Swaps in an antibody against a cyanobacterial UPF0033 protein

An isoleucine stands out on one strand of the target, a hydrophobic side chain in a stretch rich in glutamates. The target is a UPF0033 domain-containing protein from Cyanobacteriota, and the binder is an antibody Fv.

Target sequence: MSDSPLSEHNYNNNQPFIADAHLDLRGTPCPINFVRTKLKLEQMPPNSLLEVWLDPGEPVEQVPDSLVMEGYQLESIEERQEFFSLLIRRPTSLSIMER

Starting design: VH: QVQLVQSGAEVKKPGSSVKVSCKASGYNIRLSANHWVRQAPGQGLEWIGVIVVFFDKTAYNQKFKGRATITADKSTSTAYMELSSLRSEDTAVYYCARGEGVERSGGYGFIVWGQGTLVTVSS VL: QIQLTQSPSSLSASVGDRVTITCSASSSVNYVYWYQQKPGKAPKAWIYKTSNLESGVPSRFSGSGSGTDYTLTISSLQPEDFATYYCQQGEGDDYTFGGGTKVEIK

Backbone model:
């Protein structure tokens, strides 16, 4: 009973999270993958959810920590067969270290 | 190759403690949830708790709260489960298991299991 | 705490039979996971996120369900399917298992 575009399909009562946007960063090295994630998140409405795909190794070991340090809310890291899927929520406000 | 290798079987007296180890290989322990599950002889599976290093989080089945302590050592890629004040009812095979991902609020399954550690509690 | 009730607790069936195991949750969950355990062995991940088969799981297995009602089905039972099957959920860091269903081949 809401005007929100996040109506029935995005209602998070015992249903899986559904990302509002997706960014495939497989093949993208650090720190470019982090910068692109940050820029994409800044283009999204507050409290929206971004799914990002990252390679194993340095990307998945570095980008999650960098995002948390910048004040983004990391909801999950899921291992898929050959890559990792991150779910990141854009907070209503960012850390003091604004860019 | 992801593997979980557990410490060997133990025989303990009632009232003592046991600490079971679980060495992870083939992945970064920070990027996984490390669960502990036990199975008494002829019985089903019972979840004990979890440590999620990335979020600096532990959670326990209420049944074991106060007796179970789950820790991890990142430098050795090893998780530990310590159970204190042992009783004969604690006789079981104890498994460590890797969660399919890390979530702030739970909801995942277990993709890799250790071989199990038999803990026998007898007088 | 969300309780999972498996039915039946055990069954015996002939090779080629269709077998259905149910897992009922006390309140709505997002996913149910299934494990196969053979005597003396650790459980193996079998079906993840309700309906997805783990690598190496034969296509005669399937999973389905939503909300509170979930099933594992074996379309044509084979001798190697003798095992105990467990369902599991992990909503809100409250991980619970069903009581298990022991499948015996006649």
């Amino acid at each position: 009973m809401s005007d929100s575009p996040l109506s029935e399909h995005n209602y998070n009562n015992n249903q899986p999270f559904i990302a509002d946007a997706h960014l495939d960063l497989r093949g993208t090295p650090c720190p470019i993958n982090f910068v692109r994630t940050k820029l994409k998140l800044e283009q999204m409405p507050p409290n929206s959810l971004l799914e990002v795909w990252l390679d194993p190794g340095e990307p998945v070991e570095q980008v999650p920590d960098s995002l948390v340090m910048e004040g983004y809310q990391l909801e999950s890291i899921e291992e898929r067969q050959e890559f990792f899927s991150l779910l990141i929520r854009r907070p209503t406000s960012l850390s003091i270290m604004e860019r | 190759q992801v593997q979980l290798v557990q410490s060997g079987a133990e025989v303990k007296k009632p009232g003592s403690s046991v600490k079971v180890s679980c060495k992870a290989s083939g992945y970064n322990i920070r990027l996984s949830a490390n669960h502990w599950v036990r199975q008494a002889p002829g019985q089903g599976l019972e979840w004990i708790g979890v440590i999620v290093v990335f979020f600096d989080k532990t959670a326990y089945n209420q049944k074991f709260k106060g007796r179970a302590t789950i820790t991890a050592d990142k430098s050795t890629s090893t998780a530990y489960m310590e159970l204190s004040s042992l009783r004969s009812e604690d006789t079981a095979v104890y498994y460590c298991a890797r969660g399919e991902g890390v979530e702030r609020s739970g909801g995942y399954g277990f993709i890799v299991w250790g071989q199990g550690t038999l803990v026998t509690v007898s007088s | 705490q969300i309780q999972l009730t498996q039915s039946p607790s055990s069954l015996s069936a002939s090779v080629g039979d269709r077998v259905t195991i149910t897992c009922s949750a006390s309140s709505s969950v997002n996913y149910v996971y299934w494990y196969q355990q053979k005597p003396g062995k650790a459980p193996k991940a079998w079906i993840y996120k309700t309906s997805n088969l783990e690598s190496g799981v034969p296509s005669r297995f399937s999973g389905s369900g939503s909300g509170t009602d979930y099933t594992l089905t074996i379309s044509s039972l084979q001798p190697e399917d003798f095992a105990t099957y467990y369902c599991q959920q992990g909503e809100g860091d409250d991980y619970t298992f069903g009581g298990g269903t022991k499948v015996e081949i006649k």

Every structure and outcome here is computed, and none has been confirmed by experiment. Binder residues carry H: for the heavy chain or L: for the light chain, while target residues have no prefix. Numbering runs sequentially along each chain and follows no antibody scheme.

1. What is your verdict on H:F54K with L:K49N: a help, a hindrance or neither? Prediction: A large hindrance. In the starting design, H:F54 of CDR-H2 lies against P64 and V68 on the target's helix and L74 and I77 on its strand, while L:K49 of CDR-L2 forms a salt bridge with E78. The variant has no reliable modelled pose. Lysine probably suits that hydrophobic patch poorly, and asparagine cannot keep the charge pair, but their effects cannot be separated. Neither swap is kept.

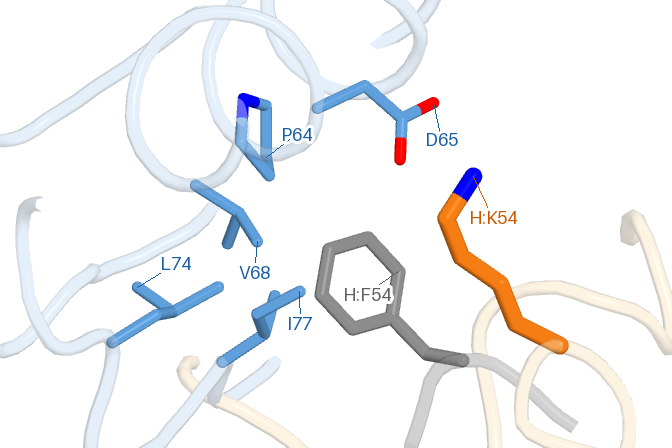
H:F54K laid onto the earlier pose near P64, D65, V68, L74 and I77, with the old side chain gray, the new one orange and the target's residues blue. In every panel, a dashed line is a polar contact in that particular model; the text goes by what most predictions agree on, which may be fewer bonds.

2. Would you categorise H:F55P as enhancing, reducing or preserving predicted affinity? Prediction: Sharply reducing. H:F55 of CDR-H2 only grazes L74 and E75, yet with proline there the antibody cannot be placed with confidence. So light a contact does not explain the loss. The phenylalanine may help shape the loop that presents H:F54, and it stays.

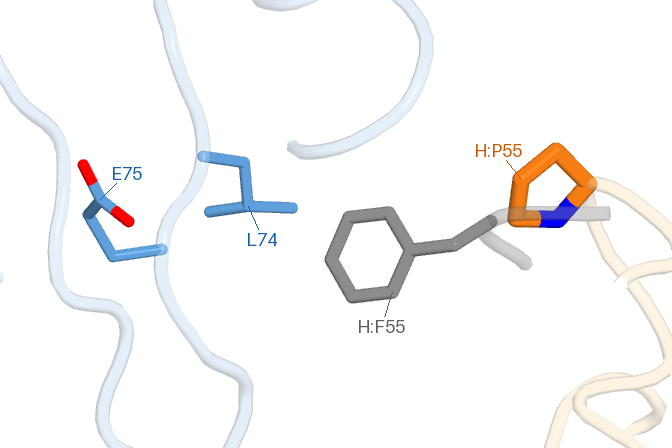
H:F55P laid onto the earlier pose beside L74 and E75.

3. How would you describe the modelled binding of H:F55M compared with the best design so far? Prediction: It binds far more weakly. Methionine is hydrophobic and lacks proline's backbone restrictions, but it too leaves the pose uncertain. Together the two variants suggest that the aromatic ring matters beyond its faint contact with L74 and E75. The swap is dropped.

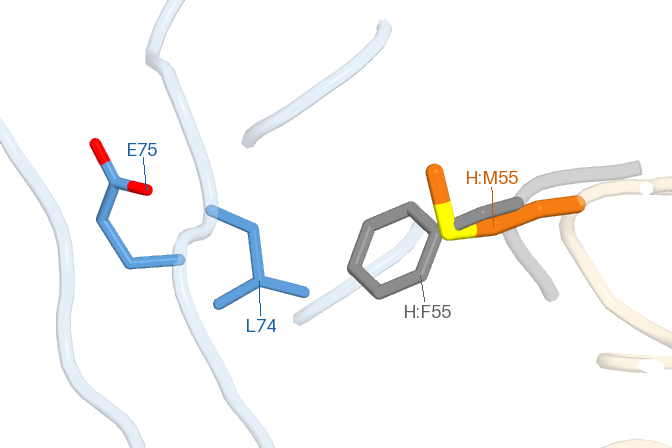
H:F55M overlaid on the earlier pose beside L74 and E75.

4. Could H:F54K with L:K49R boost predicted affinity? Prediction: No, it likely reduces binding greatly. Arginine retains the positive charge that L:K49 offers E78, yet no dependable pose emerges. Suspicion falls on H:F54K, shared with variant 1, which puts a charge where a ring meets hydrophobic side chains. That remains an inference, since neither variant tests it alone. Both swaps are discarded.

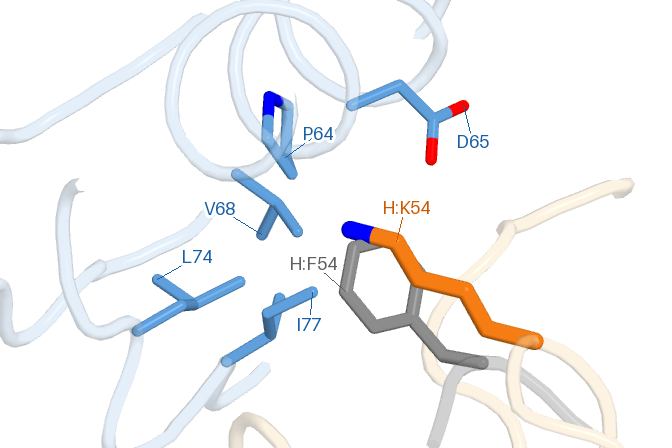
H:F54K overlaid on the earlier pose among P64, D65, V68, L74 and I77.

5. How does H:N28R with H:V102Y stack up against the best design so far? Prediction: Far behind it. H:N28 of CDR-H1 just brushes E61, whereas H:V102 of CDR-H3 rests against I77 and hydrogen-bonds to it backbone to backbone. The variant's placement is too uncertain to show new contacts. Valine favors an extended backbone and tyrosine may crowd this pairing, although either swap could be responsible. Neither is carried forward.

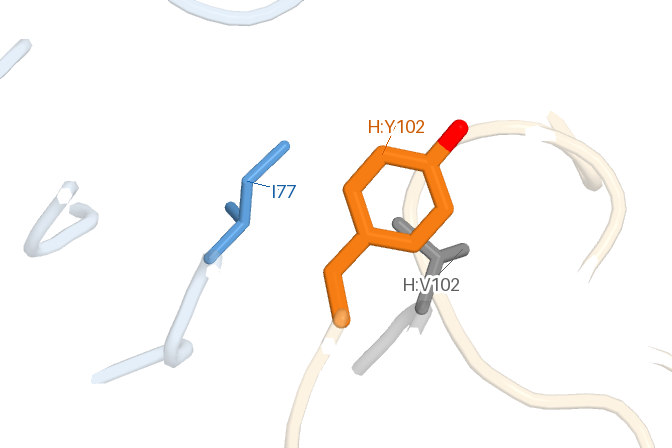
H:V102Y beside I77.

6. Is the H:L31R variant expected to be a stronger binder than the best design so far? Prediction: No, much weaker. H:L31 of CDR-H1 makes a hydrophobic contact with V60 on the helix, and the arginine variant finds no convincing pose. Although the target is acidic, this spot appears to prefer a nonpolar side chain to a long, charged one. Leucine stays.

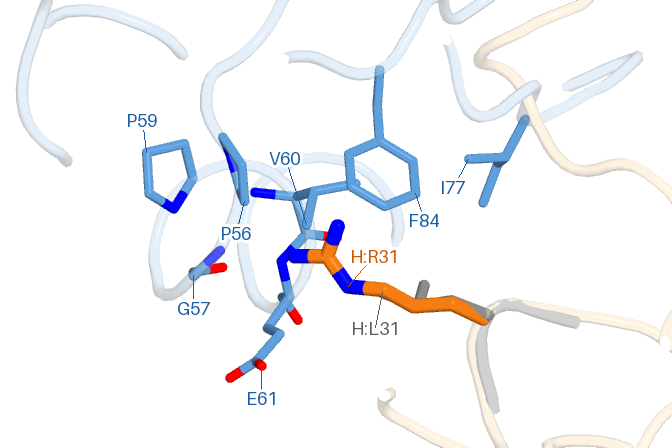
H:L31R laid onto the earlier pose near V60, E61, I77 and F84.

7. Is H:R30T with H:L31A a help, a hindrance or neither? Prediction: A severe hindrance. Before the swaps, H:R30 forms a salt bridge with D65 and H:L31 leans on V60. Afterwards the complex cannot be modelled confidently. Threonine has no charge and alanine little reach, so CDR-H1 plausibly loses its hold on the helix, though each swap's share is unknown. The starting design remains the best so far.

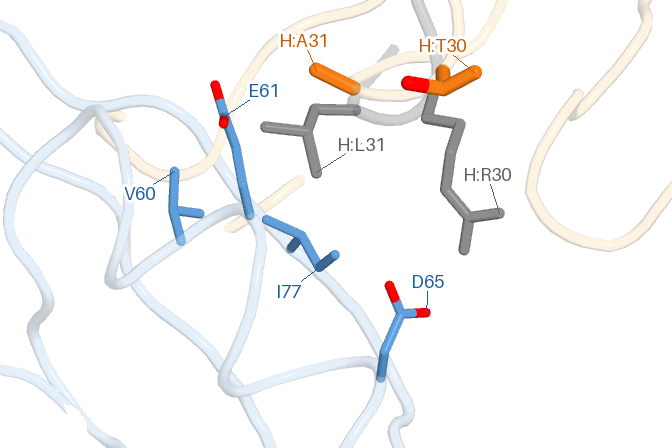
H:R30T and H:L31A laid onto the earlier pose near V60, E61, D65 and I77.

8. Is H:E103S with H:Y108G predicted to be affinity-enhancing, affinity-reducing or affinity-neutral? Prediction: About neutral. In CDR-H3, serine touches S76 as the glutamate did, while glycine gives up the tyrosine's contact with E78. The pose shifts, and H:E100 no longer sits near the like charge of E78. Meanwhile L:N30 of CDR-L1 loses its packing against N14 and its hydrogen bond to the Q15 backbone. Reduced repulsion may offset the lost contacts. The pair is not adopted.

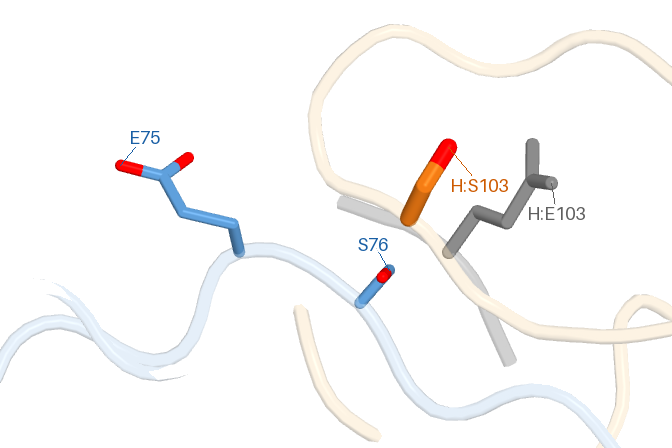
H:E103S beside E75 and S76.

9. Could H:R30K with H:F55P raise the computed affinity? Prediction: No, it likely lowers it steeply. Lysine could in principle replace arginine opposite D65, but there is no trustworthy pose in which to check. Proline in place of the ring near L74 and E75 is already very costly alone, so this variant says little about lysine. Neither swap is kept.

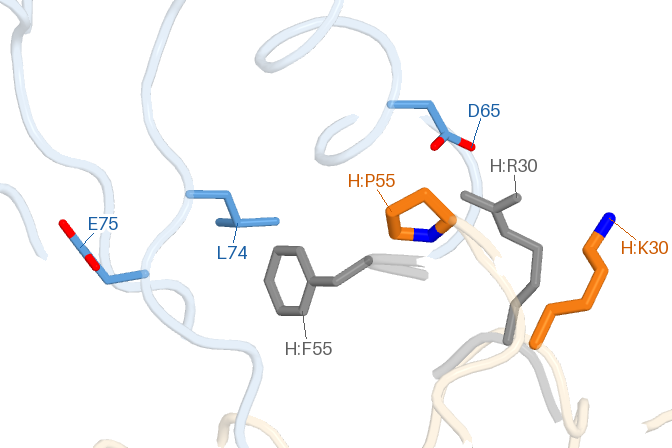
H:R30K and H:F55P overlaid on the earlier pose near D65, L74 and E75.

10. Where does H:V52Q with H:S105R stand against the best design so far? Prediction: Far ahead of it. H:S105 of CDR-H3 has no lasting contact with the target, but arginine reaches a loop near its N-terminus, hydrogen-bonding to the Q15 backbone and lying against F17. Arginine suits such a site because its long side chain can pack on a ring while its tip donates hydrogen bonds. The gain comes even though L:N30 lets go of N14 and the Q15 backbone. Neither valine nor glutamine at H:52 in CDR-H2 steadily touches the target, so arginine is the likelier cause, though it is not tested alone. Both swaps are carried forward.

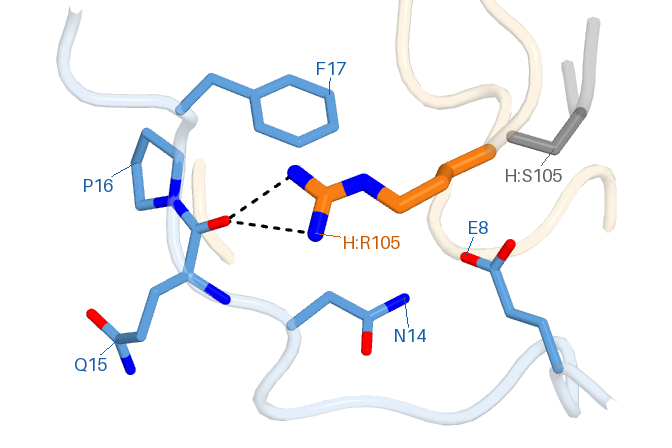
H:S105R near N14, Q15, P16 and F17.

11. Does H:V102W make a stronger predicted binder than the best design so far? Prediction: No, a far weaker one. Tryptophan keeps valine's packing and backbone hydrogen bond with I77 and also touches L74 and S76. However, H:F54 loses contact with I77, and H:R104 loses its hydrogen bond to the L74 backbone. The large ring seems to gain its contacts at its neighbours' expense, a reading that also fits the tyrosine in variant 5. Valine stays.

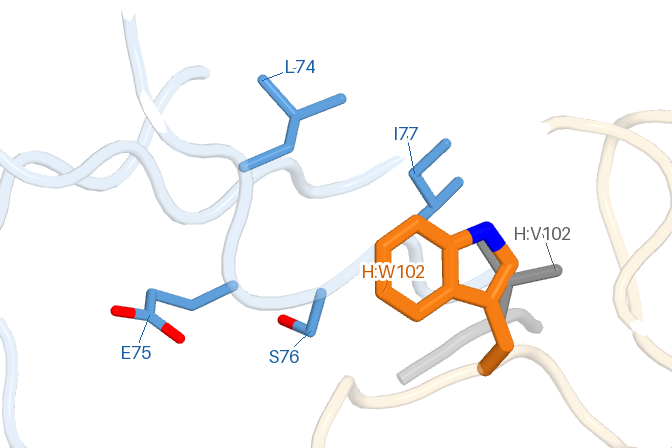
H:V102W beside L74, E75, S76 and I77.

12. What is your verdict on H:Y108G alone: a help, a hindrance or neither? Prediction: A help. The tyrosine's contact with E78 disappears, glycine makes no steady one of its own, and H:E103 leaves S76. In exchange, H:R104 settles against Q73 and E75, and H:F54 reaches D65. Removing the ring may let CDR-H3 sit better along the strand. Variant 8 includes the same swap without a gain, but it also carries H:E103S and lacks H:V52Q and H:S105R, so context seems to matter. H:Y108G is kept.

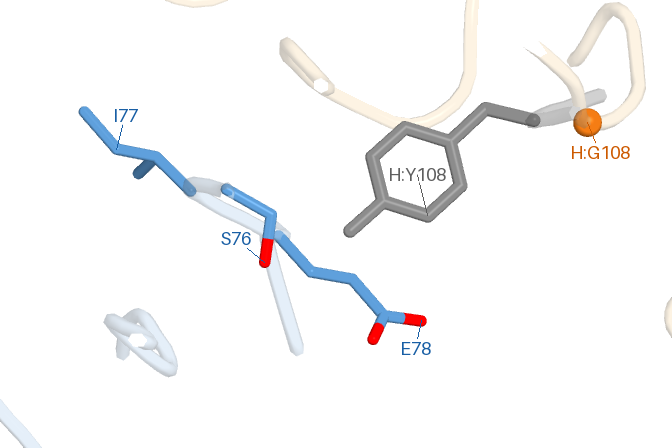
H:Y108G near S76, I77 and E78.

13. How would you categorise the effect of H:R30N with H:F55H on modelled affinity? Prediction: Strongly affinity-reducing. The salt bridge with D65 dwindles to a glancing contact, and histidine only skims L74, against which H:F55 now packs in the best design so far. The pose shifts, bringing H:E100 onto N10 and Y11, while H:F54 loses I77, L:Y31 loses P16 and L:N30 loses a hydrogen bond to the N14 backbone. The missing charge and the smaller, more polar ring may both contribute. Both swaps are dropped.

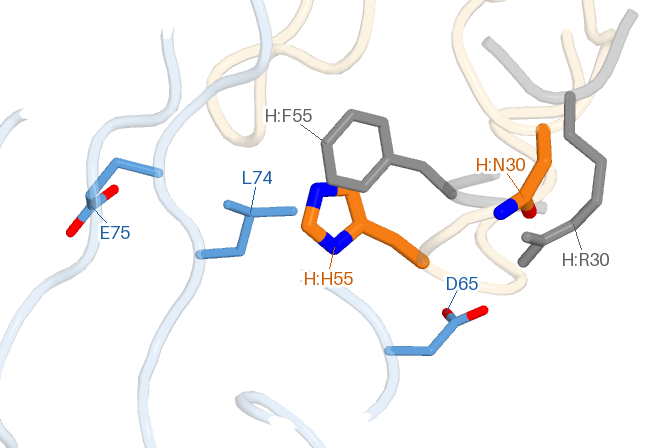
H:R30N and H:F55H near D65, L74 and E75.

14. How is the variant with H:S32Y and H:N34H expected to bind compared with the best design so far? Prediction: More tightly. H:S32 of CDR-H1 makes no consistent contact, whereas tyrosine hydrogen-bonds to E79 and packs against both E79 and F84. A ring tipped with a hydroxyl appears well matched to this partly aromatic, partly acidic surface. H:34 has no steady target contact before or after, although an indirect effect is possible. Both swaps are carried forward.

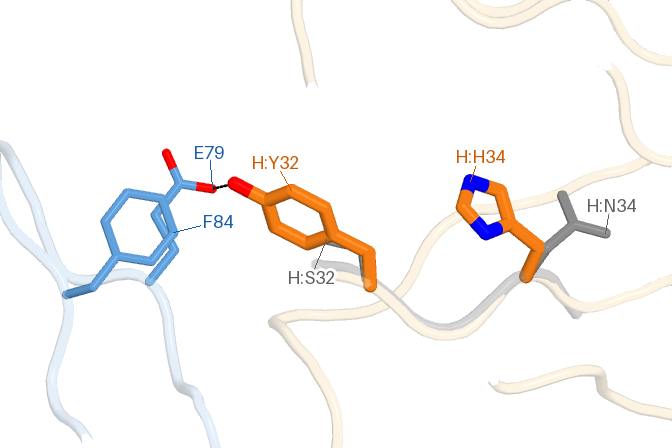
H:S32Y and H:N34H shown with E79 and F84.

15. Could H:L31F with H:R105I boost predicted affinity? Prediction: No, it likely weakens binding a great deal. Phenylalanine meets E61 and I77 in place of leucine's partner V60, and H:F54 slips off D65. Isoleucine still touches F17, but its side chain cannot make the hydrogen bonds that H:R105 now forms with the backbone of N13 and Q15. Either the extra bulk or the lost polar tip could account for the drop. Neither swap is kept.

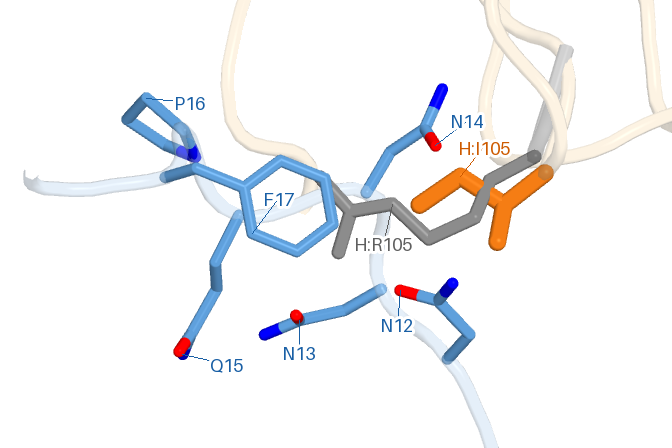
H:R105I beside the target loop from N12 to F17.

16. How does H:Y32S stack up against the best design so far? Prediction: Behind it. Serine gives up the contacts with E79 and F84, and the hydrogen bonds from H:E100 to the E79 backbone and from H:R104 to the L74 backbone also go. H:L31 picks up contact with F84, while H:E103 comes near the like charge of E75. Because H:H34 is still present, this swap isolates the tyrosine and supports its part in the gain of variant 14. Tyrosine stays.

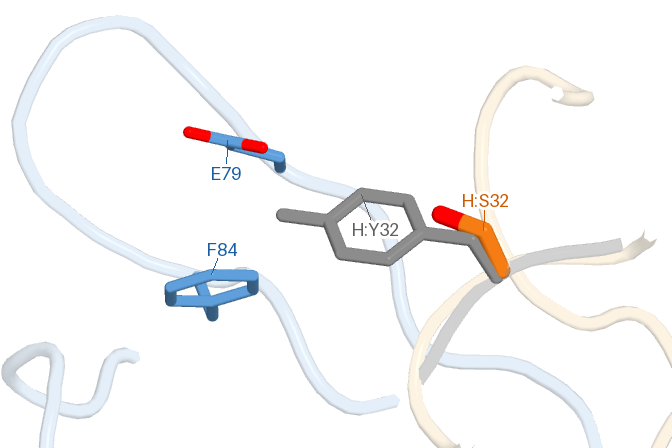
H:Y32S shown with E79 and F84.

The best design overall is variant 14, which carries H:S32Y, H:N34H, H:V52Q, H:S105R and H:Y108G. It is predicted to bind far better than the starting design, and its interface is modelled with confidence.

Final design: VH: QVQLVQSGAEVKKPGSSVKVSCKASGYNIRLYAHHWVRQAPGQGLEWIGVIQVFFDKTAYNQKFKGRATITADKSTSTAYMELSSLRSEDTAVYYCARGEGVERRGGGGFIVWGQGTLVTVSS VL: QIQLTQSPSSLSASVGDRVTITCSASSSVNYVYWYQQKPGKAPKAWIYKTSNLESGVPSRFSGSGSGTDYTLTISSLQPEDFATYYCQQGEGDDYTFGGGTKVEIK

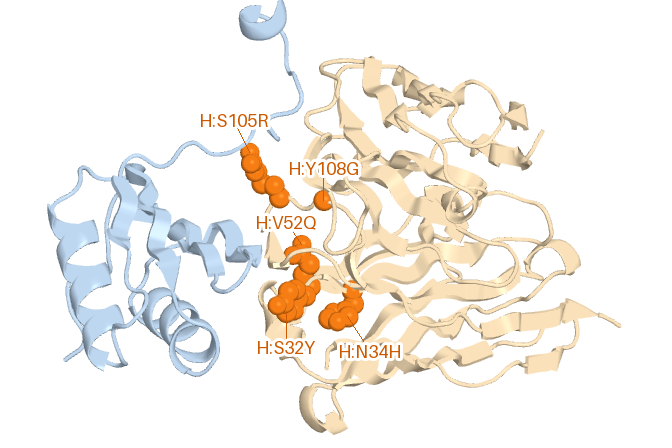
The whole final complex, with the target pale blue, the binder pale orange and the side chains that differ from the start as orange spheres.

The predictions favor a binder whose CDR-H3 pairs backbone to backbone with the target's strand, H:E100 with E79, H:V102 with I77 and H:R104 with E75. Within that loop they favor compact valine at H:102, arginine at H:105 to reach F17 and the backbone of N13 and Q15, and, in this setting, glycine at H:108. CDR-H2 does best with phenylalanine at H:54, covering the hydrophobic patch between helix and strand, and another at H:55 beside L74. CDR-H1 does best with leucine at H:31 against V60 and tyrosine at H:32 against E79 and F84. Positive side chains meet the acidic ones, H:R30 with D65, H:R98 with E79, H:R104 with E75 and L:K49 with E78, although no variant isolates these salt bridges.

The predictions argue most directly against arginine at H:31, tryptophan at H:102 and removal of the ring at H:32 or H:55. Paired swaps also caution against adding charge at H:54 or removing it at H:30 or H:105. A larger side chain appears useful where it reaches available target surface, and costly where it disturbs the packing already in place around I77.